# Designing a nanobody against ENPP4

Target, human ENPP4 (UniProt Q9Y6X5): LPPKLLLVSFDGFRADYLKNYEFPHLQNFIKEGVLVEHVKNVFITKTFPNHYSIVTGLYEESHGIVANSMYDAVTKKHFSDSNDKDPFWWNEAVPIWVTNQLQENRSSAAAMWPGTDVPIHDTISSYFMNYNSSVSFEERLNNITMWLNNSNPPVTFATLYWEEPDASGHKYGPEDKENMSRVLKKIDDLIGDLVQRLKMLGLWENLNVIITSDHGMTQCSQDRLINLDSCIDHSYYTLIDLSPVAAILPKINRTEVYNKLKNCSPHMNVYLKEDIPNRFYYQHNDRIQPIILVADEGWTIVLNESSQKLGDHGYDNSLPSMHPFLAAHGPAFHKGYKHSTINIVDIYPMMCHILGLKPHPNNGTFGHTKCLLVDQWCI

Starting nanobody, numbered sequentially along its chain: QVQLVESGGGLVQPGGSLRLSCVASGFTFSGSDYYAIGWFRQAPGKEREGLSDISGSSGGYTSYSDSVKGRFTISRDNAKNTVYLQMNSLKPEDTAVYYCAAGEYIRGSDYFTYDYWGQGTQVTVSS

A model of the two together, with the target as the first chain:
């Protein structure tokens, strides 16, 4: 039988939630599989960029999804979380479901993963759901398991996306133990349902399953606001994205805009595009604006004095609070193995190896994940 | 077609109480954890202010702004597809047009986007 892989993302699942809350079902999954305790994601630590980095193995500058809100100066096009369907945005890379779909006698399936309801390089998975946050986890799971079990040609790669705990992390903040405990308990129950469904359908023994996330979450506060209006008039720039990484398109001389912003707050770094730290790998794409502002952890950039955010992400990718985890189970993976850290871009070449796909050029390092796999020597 | 209709506004004395209702049609509150209904108000010449919201398929998640916390209570009746705002200890500064709004969380957003708005109901607090 061809190798099969299900990739699951629970959005905004901060790595240290695993040690700070109870997950009986996820812990059973990990006990019989592998855990990577921290996944170092890509900057900026936002949803669309990091989901695309998982499936392309590329830094954001290379795959072109550089934020959840973008502007392309050449085409004058705008991208947002509610305006994400134009293939133009996605075509700078080839995600794994496209490569898999194009294989003879294979197909791909998707339940809500960012980009999977867009034809990319004129290719879309044979089975997919248009994004709709109102569709329950159970319906997403029912569709994915039906497609894995009953499709011709067989589905060999499938994705499943769920909005929690990101939604609750934003609403309550990660430090709200009562609400976050309730939310995380529900997620663990959903993982239990996932595993039980796969067992009941006879899929569990021959399916590789990866459970991961795109980023973490940090606590915000009304006491930690950076008010741009106090530093610069709106007329001097176009705001492409606001917080915690602001994307600034100057309307006047770039140096003049930079000088107005550079002393705005000690809790914000202001970068000309060419001065963005090399460790971010966030410079070489026209969609990255000429000036970016990067708030310190837990600080919120606002245009006025108020904010409704209690939790946020998007900060420096070196921050442990921005890191998700990865767990995996299946015939390709060891049982009972823990690994400390990988880079999020390393997931792509590992998945390509599991599926027998030739990876496109990417930024991942297969050696970083080979200790997770039974067919590799780990030295 | 999604519609929200507020009712229950009127004139009340300082210290008094009112109960606002928001009846929804065109969608249901239950069945999704990500739908929220919120109450907002806008006084003449001022920006619209968020007051309270209720979310979750069972209606178990509520939030309140500091300006109304302890005085206003949001509740929901899923069978009637109706959200209520019980307003107690009313003050002259509570005078405004009150709106209900509905929205949902979507992937990649930092908070709920309220896409559907009622036409509003006037609340006047004066002696």
């Amino acid at each position: 039988l061809p190798p099969k892989l299900l990739l699951v993302s629970f959005d905004g699942f901060r790595a240290d939630y695993l040690k700070n809350y109870e997950f009986p079902h996820l812990q059973n999954f990990i006990k019989e599989g592998v855990l990577v305790e921290h996944v170092k994601n890509v900057f900026i630590t936002k949803t669309f960029p990091n989901h695309y980095s998982i499936v392309t193995g590329l830094y954001e500058e290379s795959h072109g999804i550089v934020a959840n809100s973008m502007y392309d100066a050449v085409t004058k096009k705008h991208f947002s979380d509610s305006n994400d369907k134009d293939p133009f945005w996605w075509n700078e890379a080839v995600p794994i479901w496209v490569t898999n779909q194009l294989q003879e006698n294979r197909s791909s399936a998707a339940a809500m993963w960012p980009g999977t309801d867009v034809p990319i390089h004129d290719t879309i998975s044979s089975y997919f759901m248009n994004y709709n946050s109102s569709v329950s986890f159970e319906e997403r799971l029912n569709n994915i398991t039906m497609w894995l079990n009953n499709s011709n040609p067989p589905v060999t790669f499938a994705t499943l996306y769920w909005e929690e705990p990101d939604a609750s992390g934003h609403k309550y903040g990660p430090e709200d133990k009562e609400n976050m405990s309730r939310v995380l308990k529900k997620i663990d129950d959903l993982i239990g349902d996932l595993v039980q469904r796969l067992k009941m359908l006879g899929l569990w023994e021959n399916l590789n399953v990866i459970i991961t996330s795109d980023h973490g979450m940090t606590q915000c506060s009304q006491d930690r606001l950076i008010n741009l209006d106090s530093c610069i008039d709106h007329s001097y720039y176009t705001l492409i994205d606001l917080s915690p990484v602001a994307a600034i398109l100057p309307k006047i001389n770039r140096t003049e805009v930079y000088n107005k912003l550079k002393n705005c707050s000690p809790h914000m770094n202001v970068y000309l595009k060419e001065d963005i730290p090399n460790r971010f790998y966030y410079q070489h794409n026209d969609r990255i604006q000429p000036i970016i502002l990067v708030a310190d952890e837990g600080w919120t950039i606002v245009l006025n004095e108020s904010s409704q955010k209690l939790g946020d992400h998007g900060y420096d990718n070196s921050l442990p609070s921005m890191h998700p985890f990865l767990a995996a189970h299946g015939p390709a993976f060891h049982k009972g193995y823990k690994h400390s850290t990988i880079n999020i871009v390393d997931i792509y070449p590992m998945m390509c190896h599991i599926l027998g796909l030739k990876p496109h050029p990417n930024n991942g390092t297969f050696g970083h994940t080979k200790c997770l796999l039974v067919d590799q020597w780990c030295i | 077609q999604v519609q929200l209709v507020e009712s229950g506004g009127g004139l009340v004395q300082p210290g008094g109480s009112l109960r606002l209702s928001c009846v929804a049609s065109g969608f249901t509150f239950s069945g999704s954890d990500y739908y929220a209904i919120g109450w907002f108000r806008q006084a003449p010449g001022k920006e619209r202010e968020g007051l309270s919201d209720i979310s979750g398929s069972s209606g178990g998640y509520t939030s309140y702004s500091d300006s109304v916390k302890g005085r206003f209570t949001i509740s929901r009746d899923n069978a009637k597809n109706t959200v209520y705002l019980q307003m107690n200890s009313l003050k002259p500064e509570d005078t405004a047009v009150y709106y209900c709004a509905a929205g949902e969380y979507i992937r990649g957003s930092d908070y709920f986007t309220y896409d559907y708005w009622g036409q509003g109901t006037q609340v006047t607090v004066s002696s």

Nothing here is measured in a laboratory; every structure and outcome is a model's prediction.

## Design 1

What happens when the binder takes S to K at position 55 in CDR2, plus Y to V at position 105, R to L at position 107 and G to I at position 108 in CDR3?

The design ranks worse than the start, which remains the running best. Neither is placed reliably on the target, so contacts cannot explain the difference.

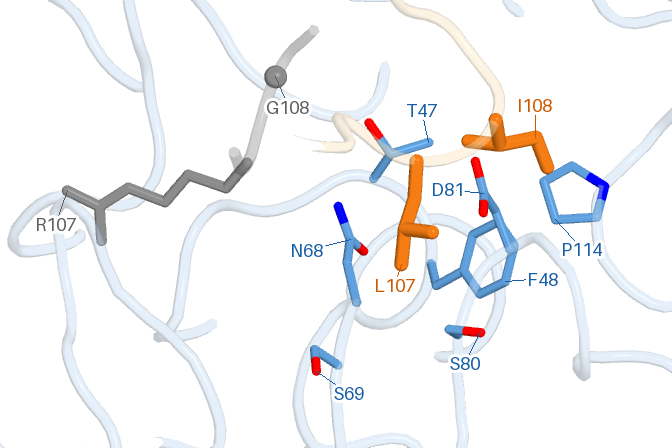
The swaps R to L at position 107 and G to I at position 108 near target F48, N68 and D81, with the old binder overlaid on the new pose (old side chains gray, new orange, target blue). The close-ups each come from a single predicted structure, whose polar contacts are dashed; the text counts only contacts that most of the models share.

## Design 2

How does D to S at position 53 in CDR2 fare alongside I to V at position 106 in CDR3?

The predicted effect is negative, and the start is kept. The swaps remove a charge and shorten a hydrophobic side chain, but the binding position is too uncertain to suggest a cause.

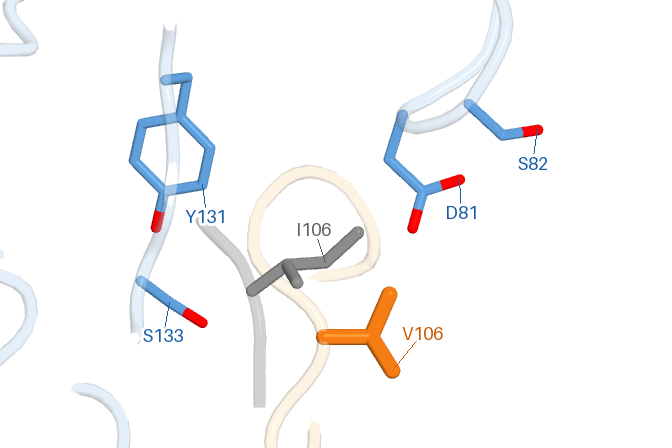
The swap I to V at position 106, with target D81, S82, Y131 and S133.

## Design 3

What if D to S at position 53 comes with Y to R at position 34 in CDR1?

This pair is predicted to be harmful and is dropped. Again there is no dependable pose to interpret. Designs 2 and 3 both remove binder D53, but neither tests that swap alone.

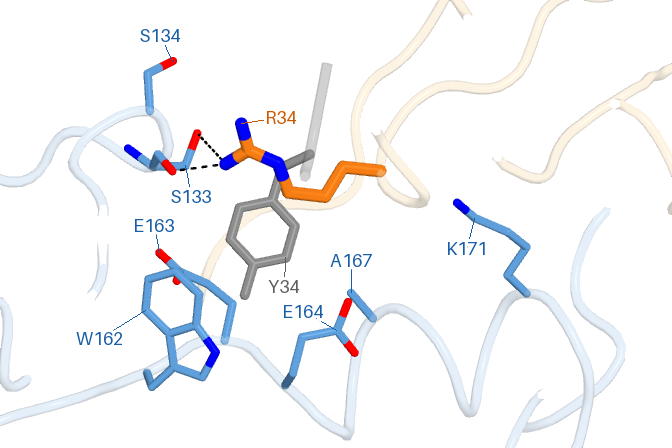
The swap Y to R at position 34, with target W162, E163 and E164.

## Design 4

What follows from G to E at position 59 and Y to F at position 61 in CDR2, with Y to H at position 111 and F to W at position 112 in CDR3?

The design ranks far better and becomes the running best, now with a well-defined pose. Binder E59 forms a salt bridge with target K186, while binder F61 rests against target R182, V183 and K186. Binder W112 lies against target A167 and K171 and hydrogen-bonds to the A167 backbone, which a phenylalanine side chain cannot do. Binder H111 only grazes target K309. Charge pairing and the new hydrogen bond plausibly help, though no swap is isolated.

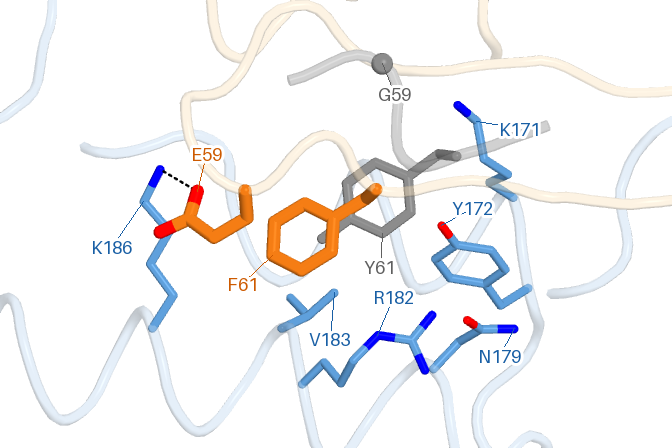
The swaps Y to F at position 61 and G to E at position 59, with target R182, V183 and K186.

## Design 5

How does the binder respond to Y to K at position 34 in CDR1 and Y to N at position 105 in CDR3?

It ranks far worse, so both swaps are discarded. In the running best, binder Y34 nestles among target S133, W162, E163, E164 and A167. Binder Y105 lies along target E163, D166, A167 and H170, hydrogen-bonding to D166. Without these rings the pose becomes uncertain, suggesting that at least one anchors the interface.

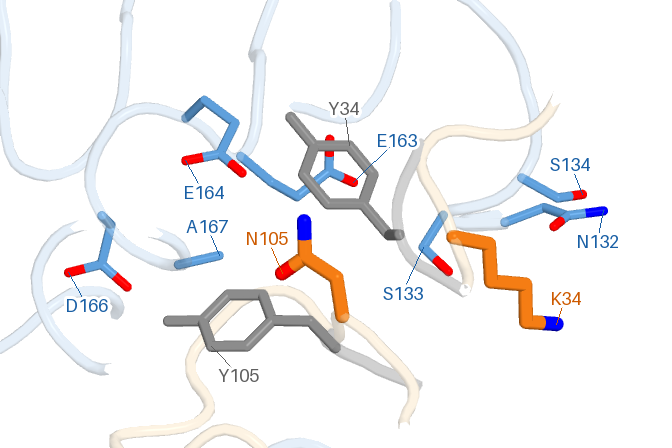
The swaps Y to N at position 105 and Y to K at position 34, with target S133, E163, D166 and A167.

## Design 6

What comes of two CDR3 swaps, Y to W at position 105 and W to L at position 112?

The predicted effect is strongly negative, and design 4 stands. Binder W105 retains much of the tyrosine's packing but loses the hydrogen bond to target D166. Binder L112 gives up target A167 and K171 and merely brushes target Q308. The salt bridge from binder D33 to target K186 also disappears. Either swap could be responsible.

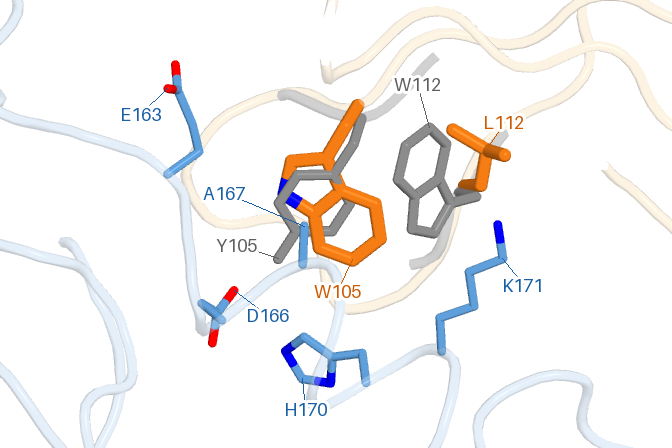
The swaps Y to W at position 105 and W to L at position 112, with target D166, A167, H170 and K171.

## Design 7

Where do Y to F at position 34 in CDR1 and T to I at position 62 in CDR2 leave the design?

It ranks slightly better and is the new running best. Binder F34 loses the tyrosine's hydrogen bonds to target W162, E163 and E164 but keeps the same neighbours, so the ring seems to matter more than the hydroxyl. Binder position 62 still bonds to target Y172 through its own backbone. These contacts do not explain the small gain.

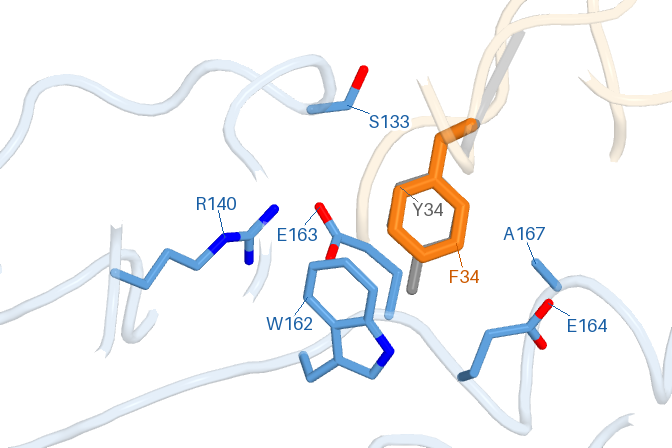
The swap Y to F at position 34, with target S133, W162, E163 and E164.

## Design 8

What is the effect of F to L at position 61 in CDR2 with G to Q at position 108 in CDR3?

The design ranks about the same, and design 7 is retained. Binder Q108 adds contacts with target F48, N68, S80 and D81, including hydrogen bonds. Binder L61 shifts from target K186 toward Y172 and N179, and binder E59 loses its salt bridge. Gains and losses may cancel.

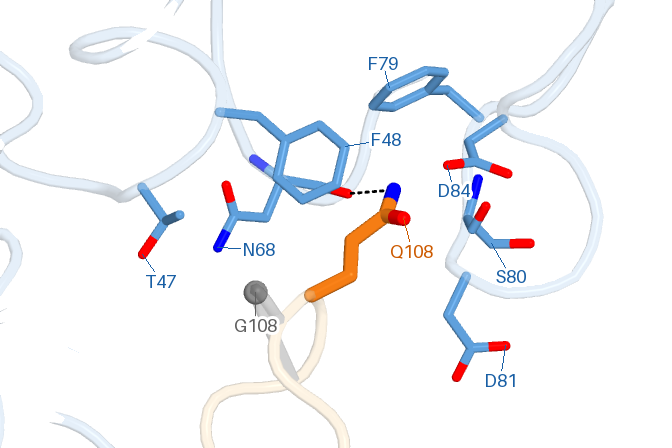
The swap G to Q at position 108, with target F48, N68, S80 and D81.

## Design 9

How does F to M at position 61 in CDR2 combine with I to L at position 106 and W to Q at position 112 in CDR3?

The set is predicted to be very harmful and is not kept. Binder M61 trades target V183 and K186 for Y172 and N179. Binder L106 keeps target Y131 but loses D81 and S82. Binder Q112 makes no lasting contact. As in design 6, a large drop accompanies the loss of W112, which suggests, without proving, that its broad ring matters.

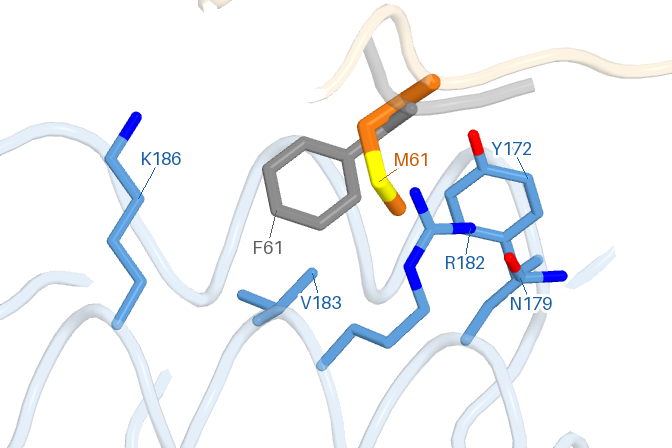
The swap F to M at position 61, with target Y172, N179, R182 and V183.

## Design 10

What results from Y to T at position 35 in CDR1, plus S to Y at position 55, G to S at position 60 and I to T at position 62 in CDR2?

The predicted effect is positive, making this the running best. Where serine had no stable contact, the longer binder Y55 reaches target K171 and Y172 and hydrogen-bonds to target S168. The backbone of binder S60 bonds to target R182, and binder E59 moves its salt bridge there from target K186. Binder T35 loses touch with target S134, while the restored T62 keeps its backbone bond. The added ring is a plausible contributor, but the four swaps share the credit.

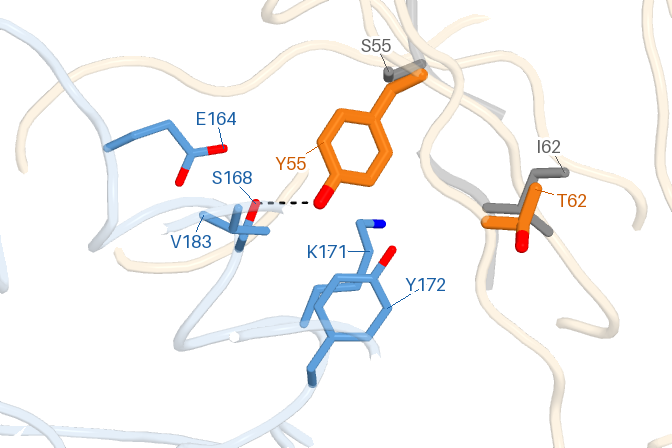
The swaps S to Y at position 55 and I to T at position 62, with target S168, K171 and Y172.

## Design 11

What about T to V at position 62 in CDR2, with G to N at position 108 and S to K at position 109 in CDR3?

The predicted effect is neutral, so design 10 stays. Binder V62 preserves the backbone bond to target Y172. Binder N108 settles against target F48, N68 and D81, and binder K109 pairs with D81's negative charge. Binder Y105 and I106 lose contacts, however, perhaps offsetting these additions.

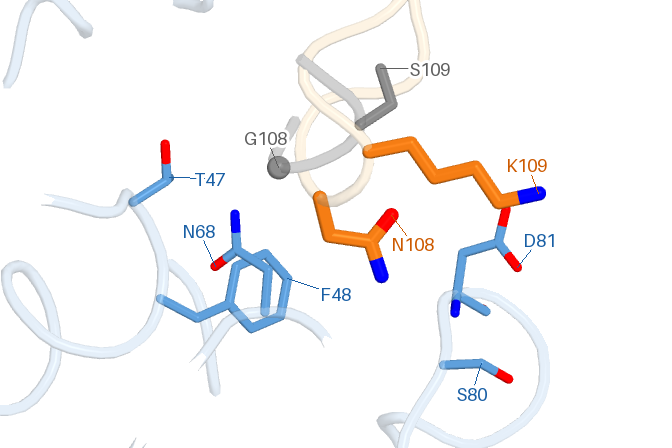
The swaps G to N at position 108 and S to K at position 109, with target F48, N68 and D81.

## Design 12

What does I to Y at position 106 in CDR3 do alone?

It is predicted to be harmless, but brings no gain and is not adopted. Binder I106 touches target D81 and Y131, whereas tyrosine touches only Y131. The larger ring apparently finds no extra surface to use.

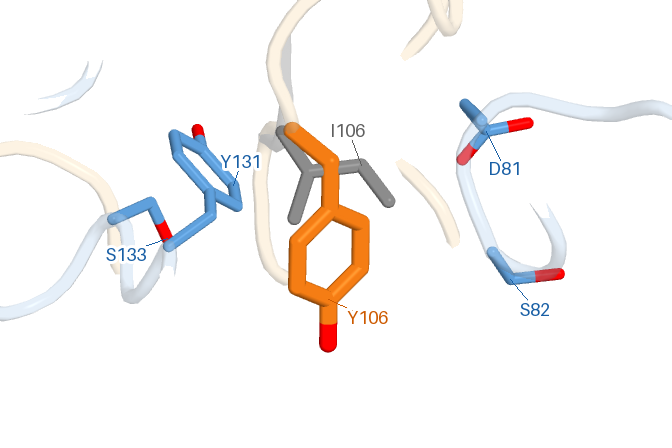
The swap I to Y at position 106, with target D81, S82 and Y131.

## Design 13

How do T to S at position 35 in CDR1 and H to L at position 111 in CDR3 fare?

The design ranks roughly level with the running best, which is kept. Neither threonine nor serine at binder position 35 engages the target steadily. Binder L111 lies against target Q308 and K309, where histidine only skimmed K309, but lost contacts at binder Y105 and I106 may balance this.

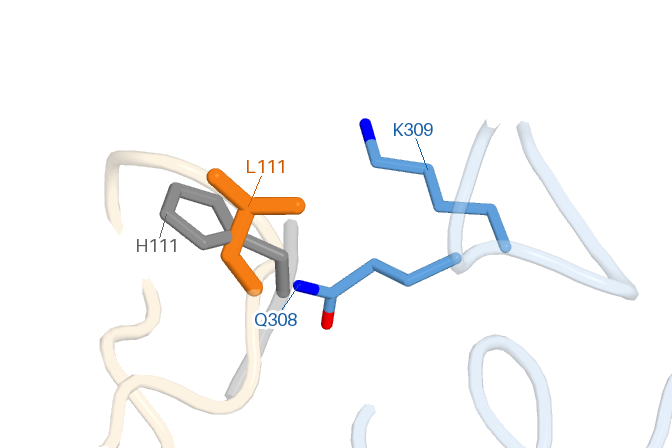
The swap H to L at position 111, with target Q308 and K309.

## Design 14

What if T to S at position 35 is paired with G to D at position 103 in CDR3?

The pair ranks worse and is set aside. Neither position holds a target contact before or after. Binder E104 gains hydrogen bonds, but binder Y55 loses target Y172, and binder E59 and S60 lose their bonds to target R182. Since design 13 tolerates S35, replacing the flexible glycine is the likelier cause, perhaps by reshaping the loop.

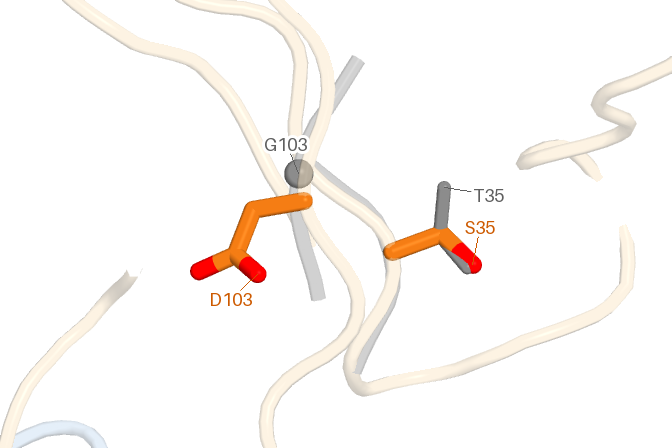
The swaps T to S at position 35 and G to D at position 103, with no target residue near enough to draw.

## Design 15

What happens with F to Y at position 61 in CDR2, plus I to V at position 106 and Y to F at position 114 in CDR3?

The swaps are predicted to be harmless, leaving the running best unchanged. Binder Y61 keeps target R182 and V183 but loses K186. Binder V106 keeps target D81 and Y131, and binder F114 gives up only a glancing contact. Binder D33 and E59 lose their salt bridges, so these may be dispensable here.

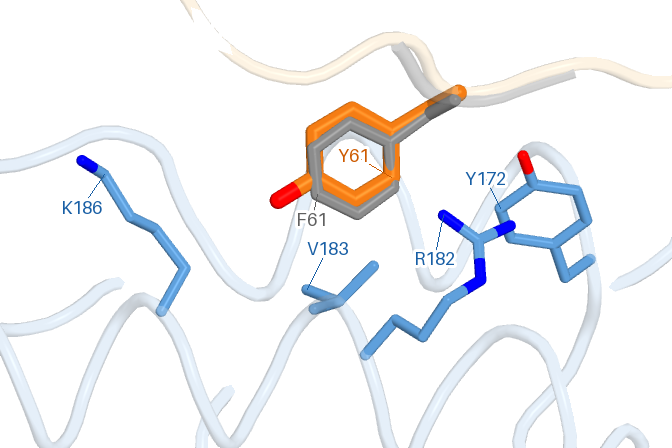
The swap F to Y at position 61, with target R182, V183 and K186.

## What this target wants

Design 10 is the overall best, ranking far better than the start with a confidently predicted interface.

Its sequence: QVQLVESGGGLVQPGGSLRLSCVASGFTFSGSDFTAIGWFRQAPGKEREGLSDIYGSSESFTSYSDSVKGRFTISRDNAKNTVYLQMNSLKPEDTAVYYCAAGEYIRGSDHWTYDYWGQGTQVTVSS

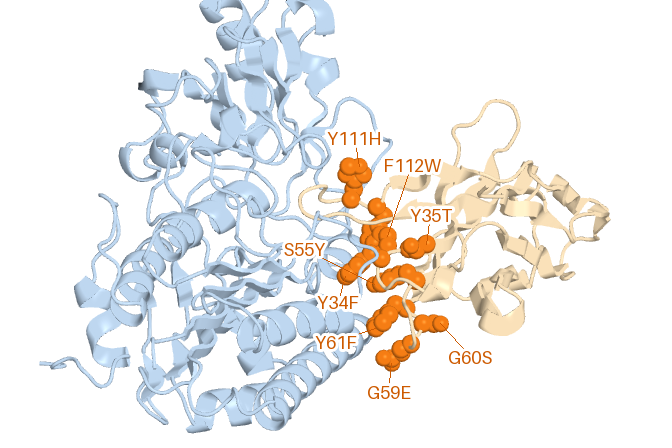
The whole final complex, with the target pale blue, the binder pale orange and side chains that differ from the start as orange spheres.

The predictions favor aromatic side chains along target W162 to Y172: F or Y at binder position 34, Y at 55, Y at 105 and W at 112. The last three combine packing with a side-chain hydrogen bond. Binder position 61, beside target R182 and V183, accepts F, Y or L. These preferences are inferred from combined swaps.

Salt bridges surround this core, linking binder D33, D53, E59, R107 and D110 to target K186, K171, R182, D84 and K46, respectively, though not all appear essential. Binder positions 62 and 108 bond through their backbones and tolerate several side chains. Added contacts at binder positions 108, 109 and 111 bring no net predicted gain.

The predictions argue against replacing the rings at binder positions 34 and 105 together with nonaromatic polar residues, shrinking W112, or putting aspartate in place of G103.